Designing a minibinder against tRNA U34 carboxymethyltransferase

The target is tRNA U34 carboxymethyltransferase from Campylobacterales, possibly a single domain of the enzyme.

Target sequence: MKHLPQLEGVSVGLEGEAVSLFWGEIKEEERQEIYECAKALVPWRKGPFWVGDFLIDSEWVSAKKYALLEPHFDLCNKDVADIGCNNGYYMFRMWGQKPKSLTGFDPSPLCRTQFDFINHFIQAPIRFELLGVEHLEGYGKLFDVIFCLGVLYHRSDPIQTLKSLYKGLAKGGELLLDTLMIEGEEEVALTPKDRYAKMSNVYFIPTFKALSHWLHRAGFERVEKLEIAKTGLDEQRKTEWINSQSLEDFLDPCSHDRTIEGYPAPRRIYVKAYKGA

Starting design, a minibinder of 93 residues: MRKLKNPKFILELPEKIAEEILEKVKESGGYNEKLLDIIISFFDSFGEYVVDEDLIKAAEELLEELKKKDPEKYKYYLDKFQSAMKKVEKKLK

This is the structural model for those sequences.
């Protein structure tokens, strides 16, 4: 049985757009095995990752979301959780800010395997739990900062999900969250009949006022609107590192302001919410 | 040629994860819908590369418990499980 190569002199870059791994000269056999492992773990949805001499050009240019959020948090010496952490791209970026601890929660074995592959070379003391948000309350640890990015609209129980996030926060803690949204001044949510952007697991797409109301019902004291952004074809695209359709295939070919099903095209709201002291 | 489908390198990683999942099932001591979903997701992703008979048995036992508790959810997870098992059955042939 072969193990992942143990490489000498690995240089790690966590502050750029790609999570970057560089090393000196390695055996061609090792280079090929590393490349083949990365290709065997397709689809890579979050990234990008620079791995020696090749780029894992993920479906999402995840650096765009991270750049949007980065001015609004400081993780130095904090206990941090990332709910729905995927393959850990955001966690590796966050590790560059030197948190006291960093724990990811995601039930995906594929994402965990992608994380383990990258972290084999980084060897950061990041925990990755094959668990969902519902396990935060009983986890036995509170967090100073919780990220919940692109998760809420996949939950059939959005207010209960937010309550779980609230209970996972230490007093004075912060939640950074994004979700799909619809425009408008009403307290309402779209409930797709069947699919939204070809996804069968999208339950509630709120206005900001509805999201803010849900957060207050969950116990959060303040809700700061950070950004509203339409998902663009420069951010989410088909690449050789996925084996499926992407955003362009989910949009109405006659109007990119609509999904193929006729709903408003994907737009995201980014918020910061606080737990009281 | 199976150069990209089944490198020995990739088999080690999902095998370790399969062992971790099985330990969590043993620790749960009963029905756990989330663990069932995780096992199904594992075989959907890795069923062509890794065959773990103990995980298959664990999934079947969790499905039997679900059948007793919630027949509608049972139908949903059974369909997902059967779809994932086609990948495992292909490997066994």

The site includes the target's N-terminal loop, M1 to P5, a helix running from E33 to L41, another from P109 to F117, and the stretch from F128 to H135. The binder meets it with its first two helices. All structures and binding outcomes here come from computation, and none has been measured. Each trial makes one or more replacements in the template, the best design so far, and is compared with it.

Trial 1 makes P7H, E12Y, I17Q and F46Y, and predicted binding is far worse than the template's. In the template, binder F46 lies against target L41, P109, L110 and T113, E12 hydrogen-bonds to target H3, and I17 rests on target R112. A hydroxyl at position 46 may be hard to bury in such a nonpolar patch. However, the variant has no reliable pose, and no single replacement can be blamed.

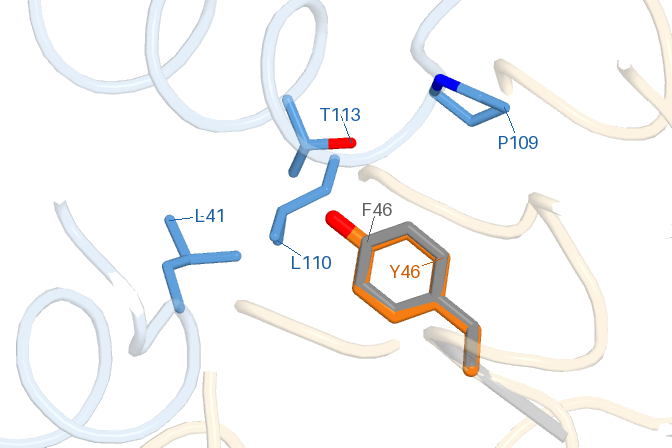
F46Y overlaid on the starting pose beside target L41, P109, L110 and T113, with the old side chain gray, the new one orange and the target's residues blue. Here and below, any dashes link polar atoms that lie close in one sampled model; a bond that most other predictions lack is treated as absent in the text.

Trial 2 makes F42L and F46W, and the variant's predicted affinity comes out far behind. Both of these binder phenylalanines touch target P109, and aromatic rings generally sit well against proline. Leucine removes one ring and tryptophan enlarges the other. Either could spoil the fit, but the model finds no dependable placement to examine.

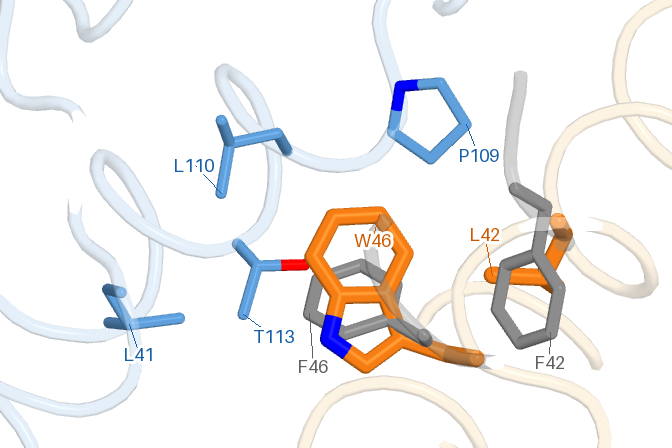
F46W and F42L with target L41, P109, L110 and T113.

In trial 3, the binder with L13F and S45E is a weaker predicted hit than the template. Binder F13 keeps the leucine's contacts with target L4, T113 and F117 and adds D116, while E45 leans more fully on target L110. Yet binder F46 loses target L41. The larger ring may wedge the surfaces apart, or the glutamate's charge may sit poorly beside a leucine.

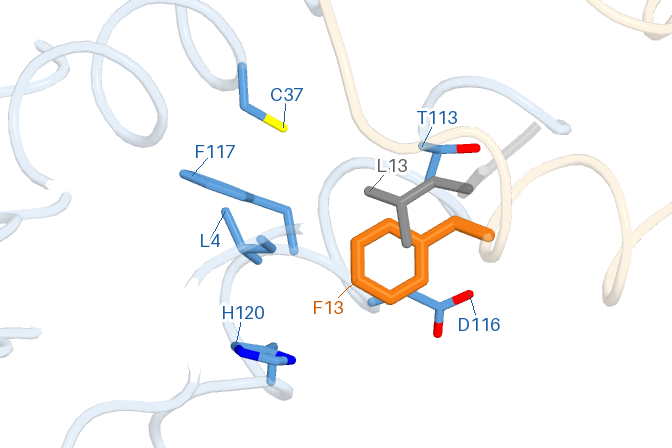
L13F with target L4, C37, T113, D116, F117 and H120.

Where trial 4 makes L4R, K8I, I10Y and F46D in the binder, predicted affinity falls sharply. Binder positions 4 and 8 have little contact to lose, whereas I10 rests on target A40 and L41. Putting aspartate in the nonpolar seat of F46 is a plausible cause, as is crowding by tyrosine, but no trustworthy pose emerges to separate them.

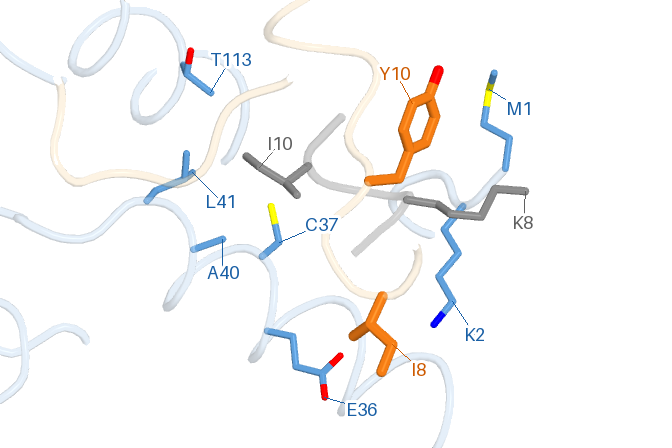
I10Y and K8I with target M1, K2, E36, C37, A40, L41 and T113.

For P14H and E20Y, in trial 5, predicted affinity is severely compromised. Binder E20 gives up its salt bridge to target R112, and the tyrosine instead hydrogen-bonds to target E129 and lies against L130. Binder H14 loses the proline's faint contact with target T113, and E12 shifts its hydrogen bonding from target H3 to the backbone of M1 and K2. The new contacts may not repay the lost charge pair, though the histidine could also be responsible.

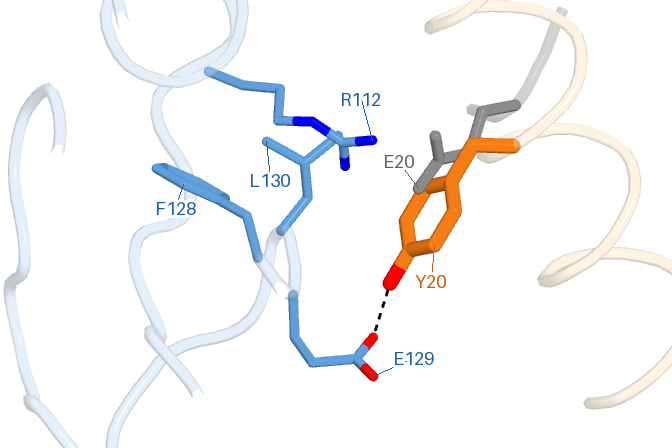
E20Y with target R112, F128, E129 and L130.

Trial 6 makes F9V and I17R, and predicted binding is far worse. Binder F9 spans target H3, L4, P5 and C37, a space that valine may be too short to fill. Arginine at binder position 17 would bring a positive charge next to target R112. Both explanations are inferences, since the variant cannot be placed with confidence.

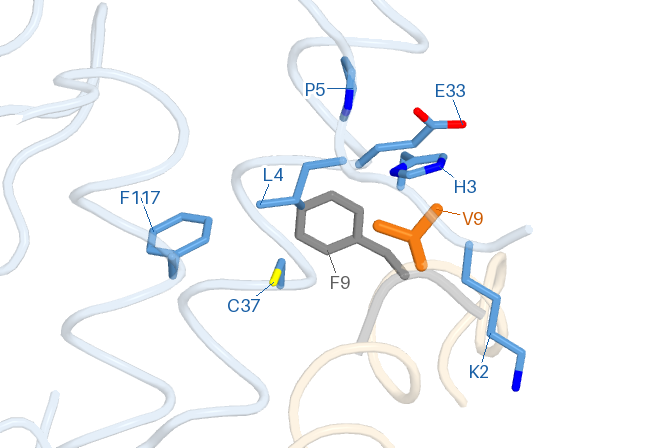
F9V with target K2, H3, L4, P5, E33, C37 and F117.

Trial 7 makes I17V, and the variant's predicted affinity comes out ahead. The binder side chain loses one carbon and moves its contact from target R112 to P109. Because this replacement stands alone, it earns the credit, perhaps because a smaller nonpolar group lets the helix settle more comfortably. I17V joins the template.

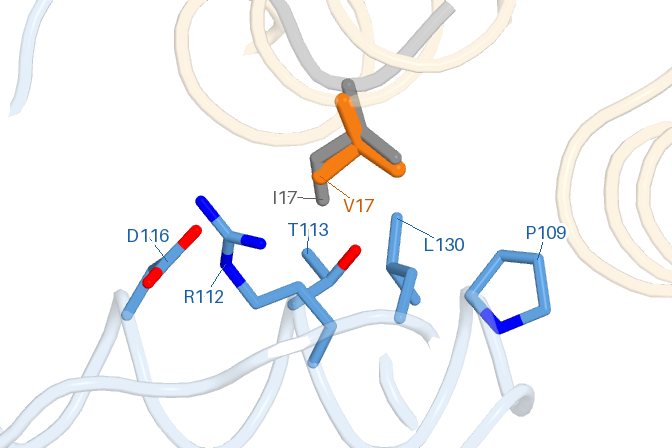
I17V with target P109, R112, T113, D116 and L130.

In trial 8, the binder with I10L is a comparable predicted hit to the template. Binder I10, which in this template touches target K2, H3, L4 and C37, gives way to a leucine resting on target L41. Binder F9 gains target E33, and E12 gains a hydrogen bond to the backbone of target L4. These changes seem to balance, and the template stays as it is.

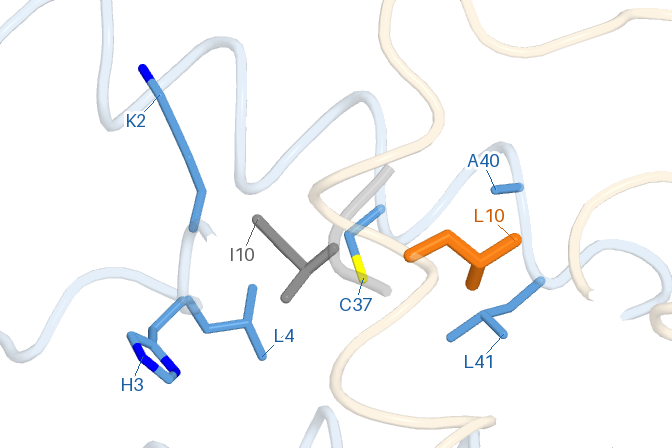
I10L with target K2, H3, L4, C37, A40 and L41.

Where trial 9 makes P7Y and P14L, predicted affinity climbs. Binder Y7 reaches target E36, where the proline had no lasting contact, while L14 only grazes target T113, as its predecessor did. The pose shifts, and binder F9 gains target L4, P5 and I34. Removing prolines from just before and within the first helix may let it seat better, though their separate effects are unknown. Both replacements are kept.

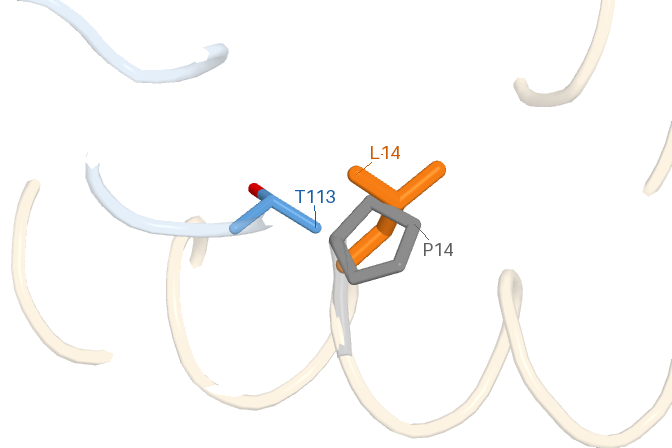
P14L with target T113.

For F9L, I10L, K34Q and K91A, in trial 10, predicted affinity is improved. Binder L9 keeps the ring's contacts with target L4, P5, E33, I34 and C37, adds F117, and forms a backbone hydrogen bond to E33. Binder L10 touches target C37 as well as L41. Binder Q34 trades a salt bridge with target E134 for hydrogen bonds to E134 and H135, while position 91 stays clear of the target. Flexible leucine may fit the pocket at position 9 more closely than a ring, but the gain belongs to the group, and all four replacements enter the template.

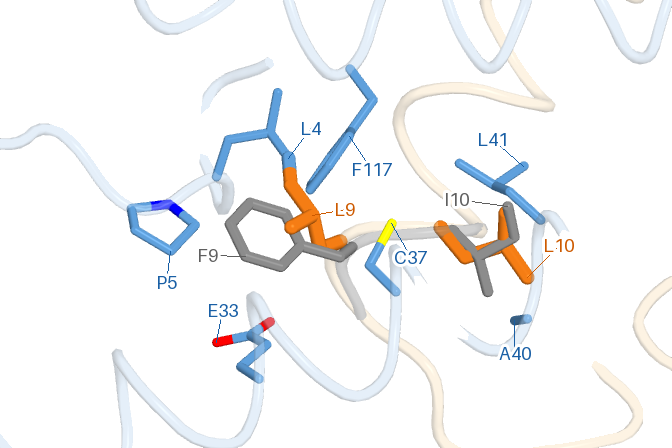
F9L and I10L with target L4, P5, E33, C37, A40, L41 and F117.

Trial 11 makes L13E, and predicted binding is worse. Binder L13 nestles among target M1, L4, T113, D116 and F117, whereas glutamate only brushes L4 and D116. Binder L9 also loses target L4, P5 and its hydrogen bond to E33. This isolated replacement suggests that a largely nonpolar pocket with an aspartate at its edge is a poor home for negative charge.

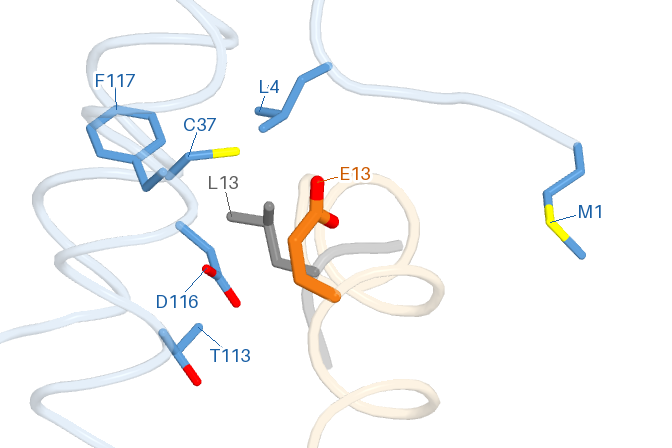
L13E with target M1, L4, C37, T113, D116 and F117.

Trial 12 makes L13V and F46M, and the variant's predicted affinity comes out far behind. Binder V13 keeps target T113 and D116 but no longer reaches M1, L4 or F117. Binder M46 keeps target L41 but loses P109, L110 and T113. Both side chains remain nonpolar, so size and shape appear to matter too, although the loss cannot be divided between them.

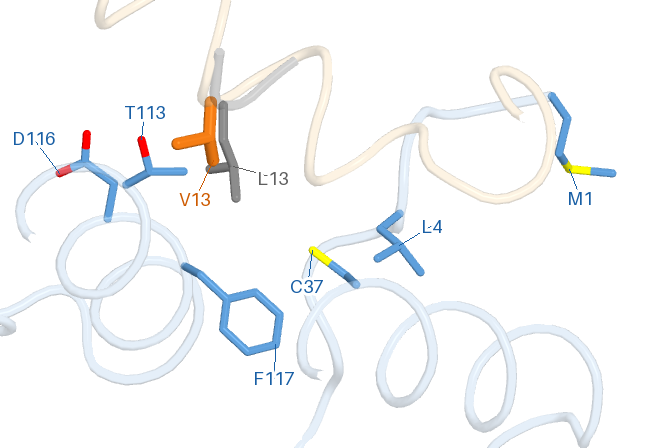
L13V with target M1, L4, C37, T113, D116 and F117.

In trial 13, the binder with L9I, V17L, K24R and Q34Y is a comparable predicted hit. Binder I9 keeps the leucine's packing but loses the hydrogen bond to target E33. Binder L17 presses on target P109 and R112, and R24 preserves the lysine's salt bridge to target E129. Binder Y34 lies against target P107, L130, L131 and H135 and hydrogen-bonds to the backbone from L130 to G132. Elsewhere, binder L10 loses target C37 and L14 loses target T113. Gains and losses may cancel, and the template is retained.

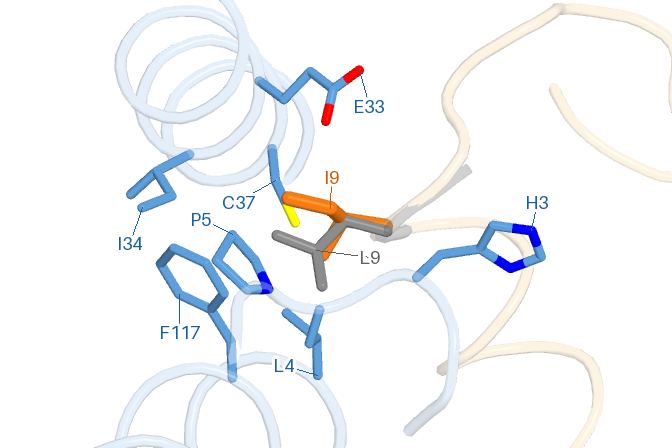
L9I with target H3, L4, P5, E33, I34, C37 and F117.

Where trial 14 makes L9K, V17I, Q34K and Y49K, predicted affinity slips. Binder K9 forms a salt bridge with target E33 but abandons the nonpolar pocket. Binder K34 pairs with target E134 while approaching the like charge of R155. Binder I17 touches target R112 and T113, K49 keeps the tyrosine's contact with target A40, and K24 loses target E129. Emptying the pocket is a likely cost, though it is not isolated, and the variant is set aside.

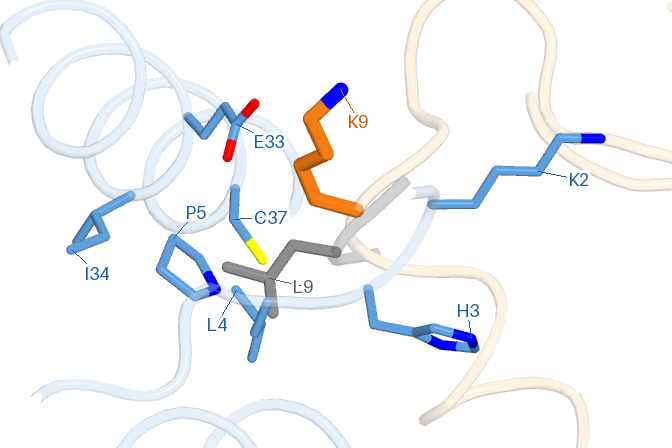
L9K with target K2, H3, L4, P5, E33, I34 and C37.

The best design overall is that of trial 10, carrying P7Y, F9L, I10L, P14L, I17V, K34Q and K91A. It is predicted to bind far better than the starting design, with a confidently modelled interface.

Final sequence: MRKLKNYKLLLELLEKVAEEILEKVKESGGYNEQLLDIIISFFDSFGEYVVDEDLIKAAEELLEELKKKDPEKYKYYLDKFQSAMKKVEKALK

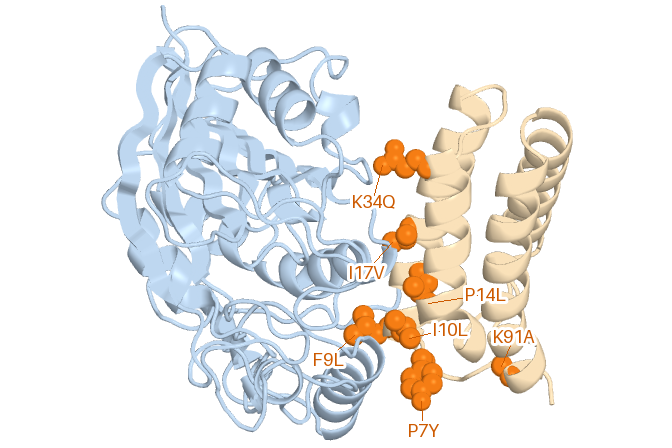
The final complex, with the target pale blue, the binder pale orange and the side chains that differ from the start as orange spheres.

For this target, the predictions favor a closely fitted nonpolar core. Binder leucines at 9 and 13 fill the space around target L4 and F117, and leucine or isoleucine serves at 10. Phenylalanines at binder positions 42 and 46 cover target P109, with F46 also reaching L41 and L110. Every variant that alters F46 is predicted to be far worse, though none alters it alone. At binder position 17, valine is favored over isoleucine.

Around this core, the favored design pairs binder E12 with the target's N-terminal backbone, E20 with target R112, K24 with target E129, and Q34 with target E134 and H135. It also has tyrosine and leucine in place of the binder's prolines at 7 and 14. The predictions argue against charge at binder position 13 and, less directly, against charge at 9 or 46, shortening 9 or 13, enlarging 13, and giving up the salt bridge at 20.